# Editing a nanobody against a Limnobacter DUF5675 protein

The target was a DUF5675 family protein from Limnobacter, and the sequence used may represent one domain of it. Its site was a surface of strands and adjoining loops that mixed aromatic, aliphatic and charged side chains.

Target sequence: MTEGYIIYVNRRWQTSESTISDFYIEGTDLKGYVLEEKGPSSAQARMQLRIPVGEYNLVWHRGGRFGKQVPKLFNAQVSPGRLILIHPGNDAKDTEGCLIVGQSRKVNRVEGSKLKFDQLMKLLEPTDLSKSKLIISEDFQ

The binder was a 113-residue nanobody (VHH), numbered sequentially along the chain rather than by an antibody scheme.

Starting design: EVQLVESGGGVVQPGGSLRLSCVASRISVSDTAMAWYRQTPGNQRDWLATISSEGRTFYADSVKGRFTVSRDNAKNTVYLQMNSLRPEDTALYYCRDIKNPYWGQGTLVTVSS

Computed backbone of the complex, before any changes:
Amino acid sequence: MTEGYIIYVNRRWQTSESTISDFYIEGTDLKGYVLEEKGPSSAQARMQLRIPVGEYNLVWHRGGRFGKQVPKLFNAQVSPGRLILIHPGNDAKDTEGCLIVGQSRKVNRVEGSKLKFDQLMKLLEPTDLSKSKLIISEDFQ
Amino acid sequence: EVQLVESGGGVVQPGGSLRLSCVASRISVSDTAMAWYRQTPGNQRDWLATISSEGRTFYADSVKGRFTVSRDNAKNTVYLQMNSLRPEDTALYYCRDIKNPYWGQGTLVTVSS
């Protein structure tokens, strides 16, 4: 029985410091915002730039610094070794190339991140995460 | 078991257009997200476009503005309309239920002068 989800992350706002997306998960009421690094998009490590638009696979990552496991993104362009994670945080300095979820957004930051992250983990933890996908798209204002 | 049959590929000149079809069996294309990919020899498959179960569409930067994904629920078919084709679009094209590991045989598109 497949129980994966599709997470849609649609980039809507950008500044010289960061990118903010809205997100939603198909078939659920779960939605919010994602904070990422600034553009332009790059697949290269250590560029301090957001990852490319595209379809991403998800696996659990046990890094320790976020407590329990967190989701890690990868695809053909962005290797798992890039350690692009979904985790809690508040502003652009916390991204480190990752996706920081939040309940609301402000300039260069998200708020309610821990709550939103916990909601996301509650949805994903009972599933086989390898059955889920994450789609990053762009529709900047 | 899920079956997906891609068709509509062929040879076309640069600047031309083709419409690819993907007929599904044993799933409903409206109940899942369907996507198109392409592959050149020796490379991994590249994601091109997705149409969600709700009908929203998403595109890779390389094809945005030139390709359009759509579906016809009555025919259980997903389409990829490809316009302004370039030689670098030459590839084997696949459709797929995004959460399903199955790949079909694909349909070959060759763009050459």

In the starting model, the binder's CDR2 lay against the target's Tyr8, Tyr24 and Glu26, and its CDR3 reached the target's Gly4 and Ile6. Framework residues also took part: binder Tyr37 hydrogen-bonded to target Glu55, and binder Trp47 covered target Val53 and Ile135.

All structures and binding outcomes here came from computational prediction, and none was measured experimentally. Each variant was built on the current lead, the best design up to that point, and compared with it.

## 1. Arginine 56 to phenylalanine, lysine 99 to tyrosine

With arginine 56 changed to phenylalanine and lysine 99 to tyrosine, predicted affinity fell sharply. In the starting design, Arg56 in CDR2 rested against the target's Tyr24, while Lys99 in CDR3 lay along the target's Ile6 and hydrogen-bonded to its Gly4 backbone. The variant could not be placed reliably, so its contacts were unknown. Two flexible cations had become rigid rings on an acidic face, and either edit could have been responsible. The starting design remained the current lead.

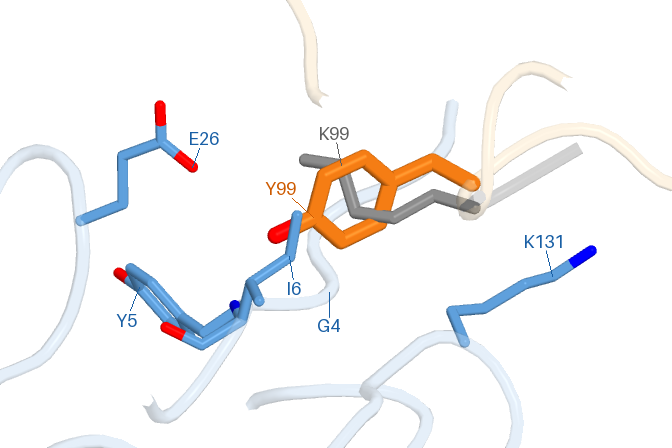
Lysine 99 to tyrosine, overlaid on the earlier pose near target Gly4, Tyr5 and Ile6, with the old side chain gray, the new one orange and target residues blue. Only one of the repeated predictions is pictured each time, with dashes for its possible hydrogen bonds; a bond that most other predictions lack is treated as absent in the text.

## 2. Alanine 33 to glutamate, arginine 56 to serine

This variant changed alanine 33 to glutamate and arginine 56 to serine, and it was expected to be a much weaker binder. No dependable binding arrangement emerged. Ala33 in CDR1 had sat just within reach of the target's Ile6, Tyr8 and Glu26, so a glutamate there may have been crowded and repelled by Glu26. Serine was also probably too short to replace the arginine's contact with target Tyr24. Neither edit was kept.

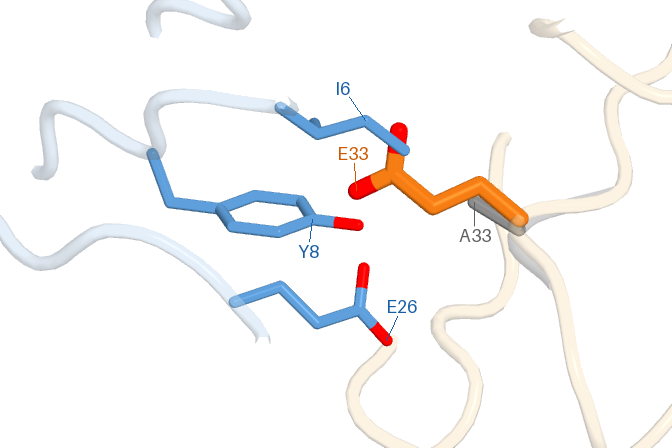
Alanine 33 to glutamate, overlaid on the earlier pose beside target Ile6, Tyr8 and Glu26.

## 3. Tyrosine 59 to phenylalanine, isoleucine 98 to leucine

Changing tyrosine 59 to phenylalanine and isoleucine 98 to leucine left predicted affinity about level. Either ring at CDR2 position 59 only grazed the target's Val53. In CDR3, Ile98 had touched the target's Ile6, Glu55 and Ile135, whereas leucine retained only Ile6. This suggested that the hydroxyl and the lost contacts contributed little, although the edits could have offset each other. The current lead stayed the same.

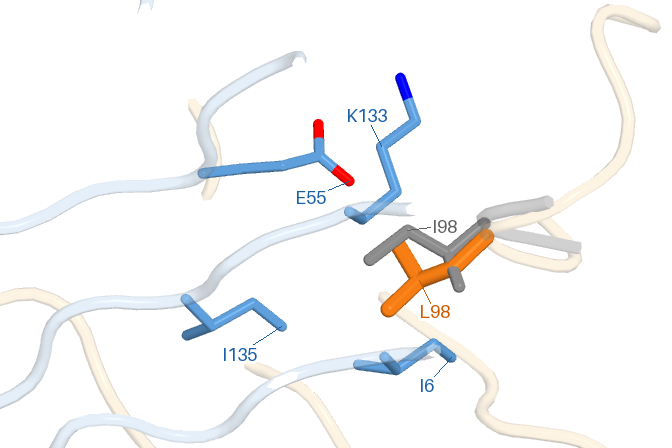
Isoleucine 98 to leucine among target Ile6, Glu55, Lys133 and Ile135.

## 4. Threonine 32 to valine, proline 101 to aspartate

Threonine 32 to valine, paired with proline 101 to aspartate, produced a large fall in predicted affinity. Neither Thr32 in CDR1 nor Pro101 in CDR3 had made a persistent contact with the target, and the variant's placement was uncertain. The contacts did not explain the result, and the variant was dropped.

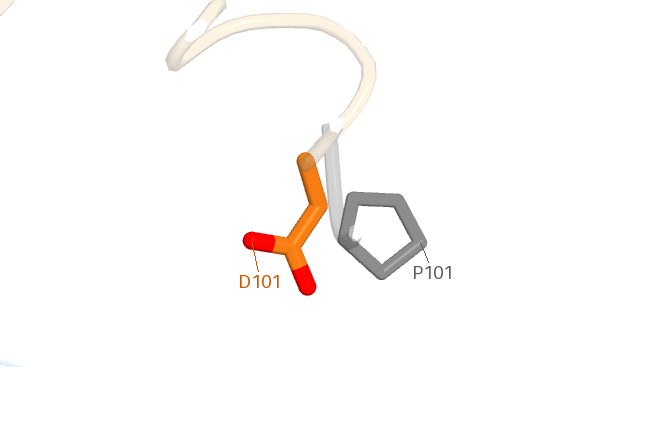
Proline 101 to aspartate, overlaid on the earlier pose, with no target residue near enough to draw.

## 5. Arginine 96 to glutamine, isoleucine 98 to glutamate

After the CDR3 edits arginine 96 to glutamine and isoleucine 98 to glutamate, the nanobody was expected to be a far weaker binder. Arg96 had sat near the target's Lys133, so glutamine would have removed a possible repulsion. However, glutamate at 98 would have brought a negative charge against the target's hydrophobic Ile6 and Ile135 and its acidic Glu55. That mismatch was a plausible cause, given that leucine had been tolerated, but the edits were not separated and no trustworthy complex was obtained. Both were discarded.

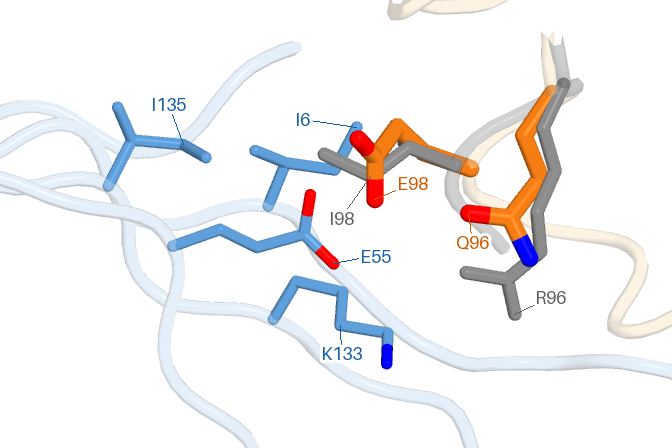
Isoleucine 98 to glutamate and arginine 96 to glutamine, overlaid on the earlier pose near target Ile6, Glu55, Lys133 and Ile135.

## 6. Arginine 56 to alanine, lysine 99 to phenylalanine

Arginine 56 became alanine and lysine 99 became phenylalanine, and predicted affinity fell steeply. The model found no reliable fit. Alanine would have offered little surface to the target's Tyr24, and the phenylalanine side chain could not donate a hydrogen bond to the target's Gly4. Every replacement of Arg56 had now fared badly, though always alongside another edit. The starting design was retained.

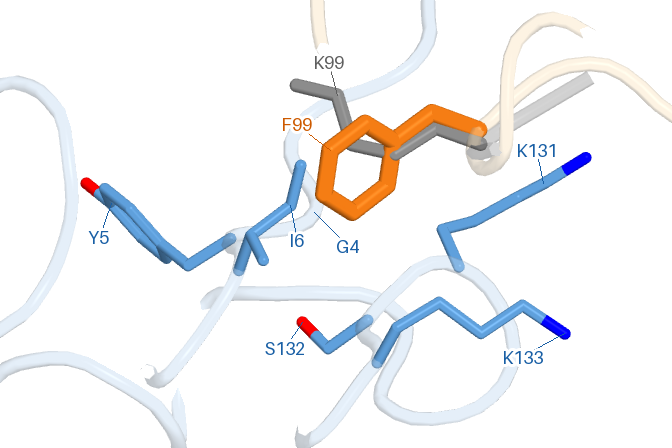
Lysine 99 to phenylalanine, overlaid on the earlier pose near target Gly4, Tyr5, Ile6 and Lys133.

## 7. Serine 53 to leucine

The single edit serine 53 to leucine raised predicted affinity. This CDR2 serine had hydrogen-bonded to the target's Glu26 through both backbone and side chain. Leucine kept the backbone bond and traded the other for nonpolar contact with Glu26. Next door, binder Glu54 gained a hydrogen bond to target Tyr24, though it also came near the like charge of Glu26. The extra buried surface and new bond apparently outweighed those costs, and this variant became the current lead.

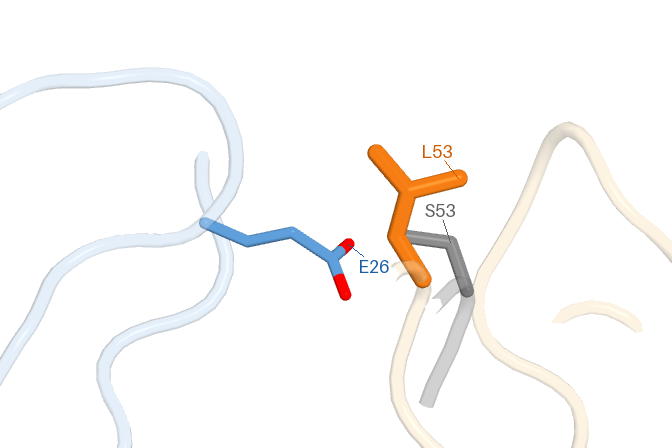
Serine 53 to leucine beside target Glu26.

## 8. Threonine 32 to valine, alanine 33 to glycine

The variant carrying threonine 32 to valine and alanine 33 to glycine was expected to be a stronger binder. Val32 now brushed the target's Glu26, and the Gly33 backbone hydrogen-bonded to it. Binder Thr50 also settled against target Tyr8, and binder Glu54 against target Tyr24 and Glu26. Removing the alanine methyl may have let CDR1 approach more closely, which would also fit the poor result with glutamate there. Neither edit could be credited alone, and both were carried forward.

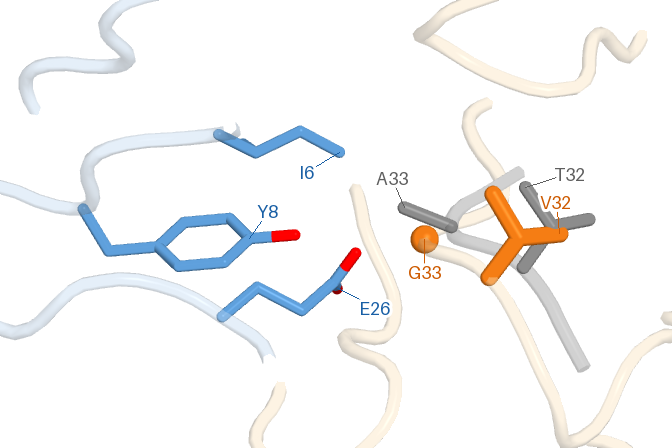
Alanine 33 to glycine and threonine 32 to valine near target Ile6, Tyr8 and Glu26.

## 9. Serine 52 to valine, lysine 99 to phenylalanine

Combining serine 52 to valine with lysine 99 to phenylalanine made predicted affinity fall a long way. In the current lead, Ser52 in CDR2 touched the target's Tyr8 and hydrogen-bonded to its Tyr24. Lys99 formed a salt bridge with target Glu3, bonded to the Gly4 backbone and lay against Tyr5 and Ile6. Neither new side chain could supply those polar interactions, which may be why the variant had no well-defined position on the target. It was set aside.

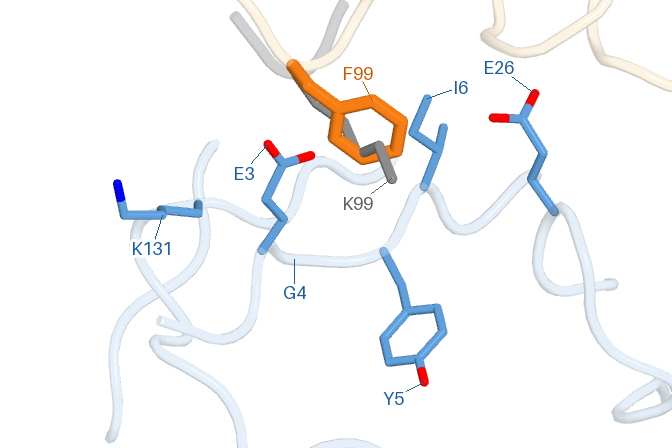
Lysine 99 to phenylalanine, overlaid on the earlier pose near target Glu3, Gly4, Tyr5 and Ile6.

## 10. Threonine 57 to isoleucine, proline 101 to aspartate

When threonine 57 was changed to isoleucine and proline 101 to aspartate, predicted affinity rose. Neither CDR2 position 57 nor CDR3 position 101 contacted the target consistently, before or after. Elsewhere, binder Trp47 lost contact with target Glu55, binder Thr50 with target Ile135, and binder Lys99 lost its bond to target Gly4. The contacts therefore did not account for the gain.

This variant became the current lead. It contained both Val32 and Asp101, the pair that had fared so poorly in variant 4, so their effect appeared to depend on the surrounding sequence.

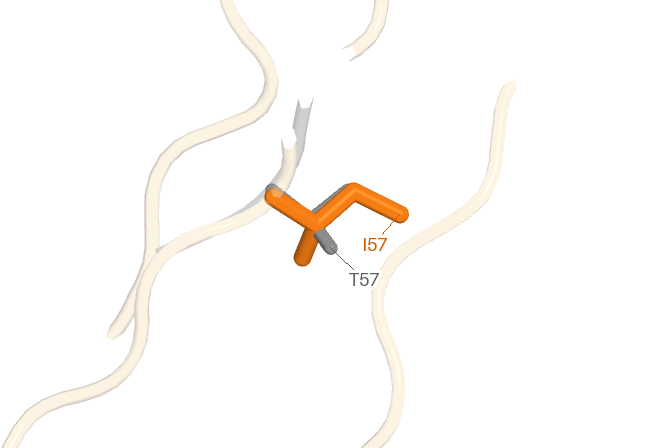
Threonine 57 to isoleucine, with no target residue near enough to draw.

## 11. Serine 52 to tryptophan

Serine 52 to tryptophan, made alone, gave what was expected to be a much weaker binder. The serine had fitted against the target's Tyr8 while hydrogen-bonding to its Tyr24, and the variant could not be docked with any certainty. The large indole probably had no room there. Together with the valine variant, this suggested a need for a small polar residue, and serine stayed.

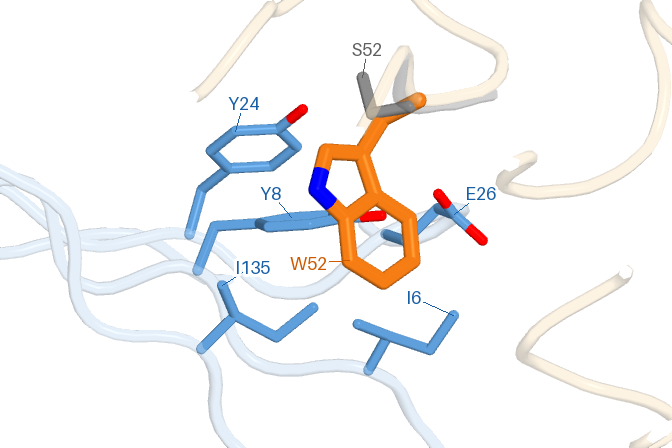
Serine 52 to tryptophan, overlaid on the earlier pose among target Tyr8, Tyr24 and Glu26.

## 12. Threonine 50 to serine

Shortening threonine 50 to serine brought a rise in predicted affinity. At this CDR2 position, threonine had simply leaned on the target's Tyr8, whereas serine also hydrogen-bonded to it. Losing the methyl may have freed the hydroxyl to orient better.

The surrounding interface shifted too. Binder Tyr59 gained a backbone-to-backbone hydrogen bond with target Glu138, and binder Trp47 exchanged contact with target Gly54 for Ser137. Binder Ser52 moved its contact from target Tyr8 to Glu26, which binder Glu54 no longer pressed against. The variant took over as the current lead.

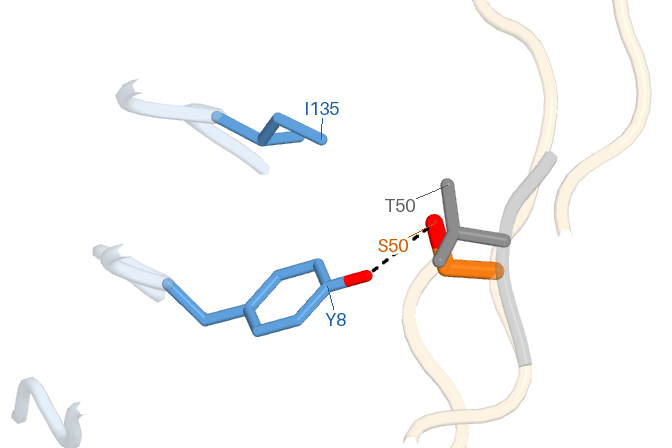
Threonine 50 to serine near target Tyr8 and Ile135.

## 13. Lysine 99 to arginine

With lysine 99 changed to arginine, predicted affinity was essentially unchanged. By this stage the lysine rested against the target's Glu3, and arginine instead hydrogen-bonded to the target's Gly4 backbone. The two long cations seemed interchangeable, in contrast to the aromatic residues tried there in paired edits. Lysine was kept.

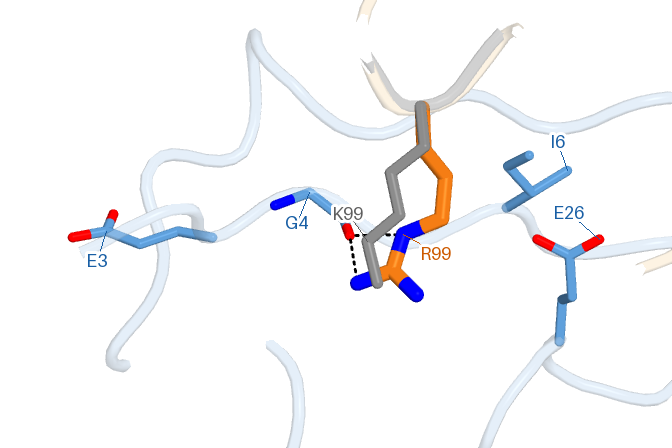
Lysine 99 to arginine near target Glu3, Gly4 and Ile6.

## 14. Serine 52 to glutamate, leucine 53 to tyrosine

The edits serine 52 to glutamate and leucine 53 to tyrosine lowered predicted affinity greatly. Both original residues had touched the target's Glu26, with Ser52 also bonded to target Tyr24 and the Leu53 backbone to Glu26. No credible placement was found for the variant. Glutamate, like valine and tryptophan, was larger than serine, and it would also have put a negative charge beside Glu26. The tyrosine's own effect could not be judged, and neither edit was adopted.

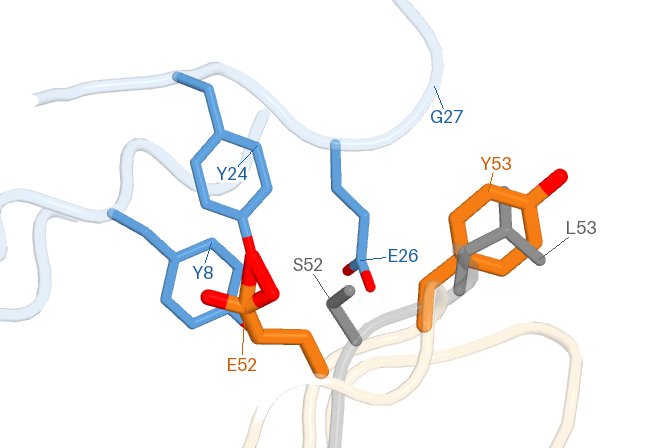
Serine 52 to glutamate and leucine 53 to tyrosine, overlaid on the earlier pose near target Tyr8, Tyr24, Glu26 and Gly27.

## 15. Phenylalanine 58 to histidine

Changing phenylalanine 58 to histidine yielded a variant expected to be a weaker binder. The CDR2 phenylalanine had lain against the target's Tyr8, Asn10 and Tyr24. Histidine kept those contacts and added hydrogen bonds to target Tyr24 and Ser137, while binder Ser52 and Glu54 gained some contact nearby. However, the bonds from binder Glu54 to target Tyr24 and from binder Tyr59 to target Glu138 were lost. The new hydrogen bonds may not have repaid those losses and the cost of burying a more polar ring. Phenylalanine was retained.

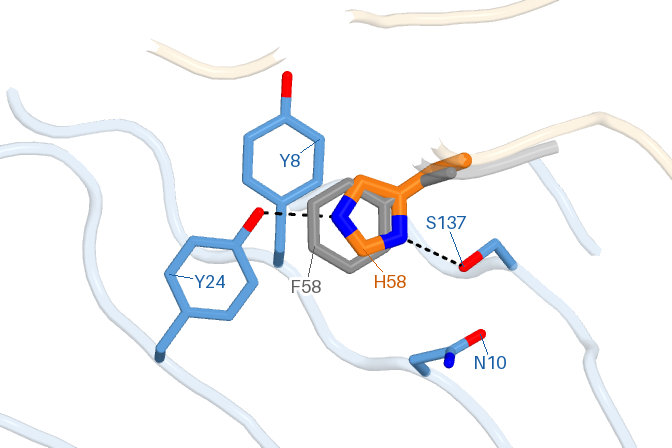
Phenylalanine 58 to histidine among target Tyr8, Asn10, Tyr24 and Ser137.

## The final design

Variant 12 was the best overall. It carried threonine 32 to valine, alanine 33 to glycine, threonine 50 to serine, serine 53 to leucine, threonine 57 to isoleucine and proline 101 to aspartate. It was expected to be a far stronger binder than the starting design, and its interface was modelled with confidence.

Final sequence: EVQLVESGGGVVQPGGSLRLSCVASRISVSDVGMAWYRQTPGNQRDWLASISLEGRIFYADSVKGRFTVSRDNAKNTVYLQMNSLRPEDTALYYCRDIKNDYWGQGTLVTVSS

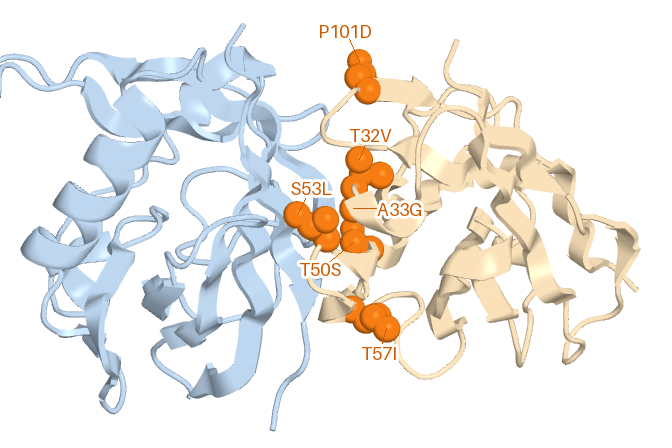
The final complex, with the target pale blue, the binder pale orange and side chains that differ from the start shown as orange spheres.

## What this target wanted

The predictions favored a close CDR2 fit against the target's Tyr8, Tyr24 and Glu26. On the binder, that meant small hydroxyl side chains at 50 and 52 to bond with the tyrosines, leucine at 53 against Glu26, and a nonpolar aromatic ring at 58. Glu54 and Arg56 added contact with target Tyr24. Glycine at 33 with valine at 32, and isoleucine at 57 with aspartate at 101, were favored as pairs, the latter for unclear reasons.

In CDR3, the models accepted a branched hydrophobic residue at 98 against target Ile6 and a long cation at 99 near target Glu3 and Gly4. Binder Arg96 ended in a salt bridge with target Glu55. The unedited framework completed the interface, with Tyr37 bonded to target Glu55, Trp47 over target Val53 and Ile135, and Lys64 paired with target Asp139.

The clearest things to avoid were bulk at binder position 52 and histidine at 58. On the less certain evidence of paired edits, the predictions also disfavored glutamate at 33, 52 or 98, aromatic residues at 99, and the loss of Arg56.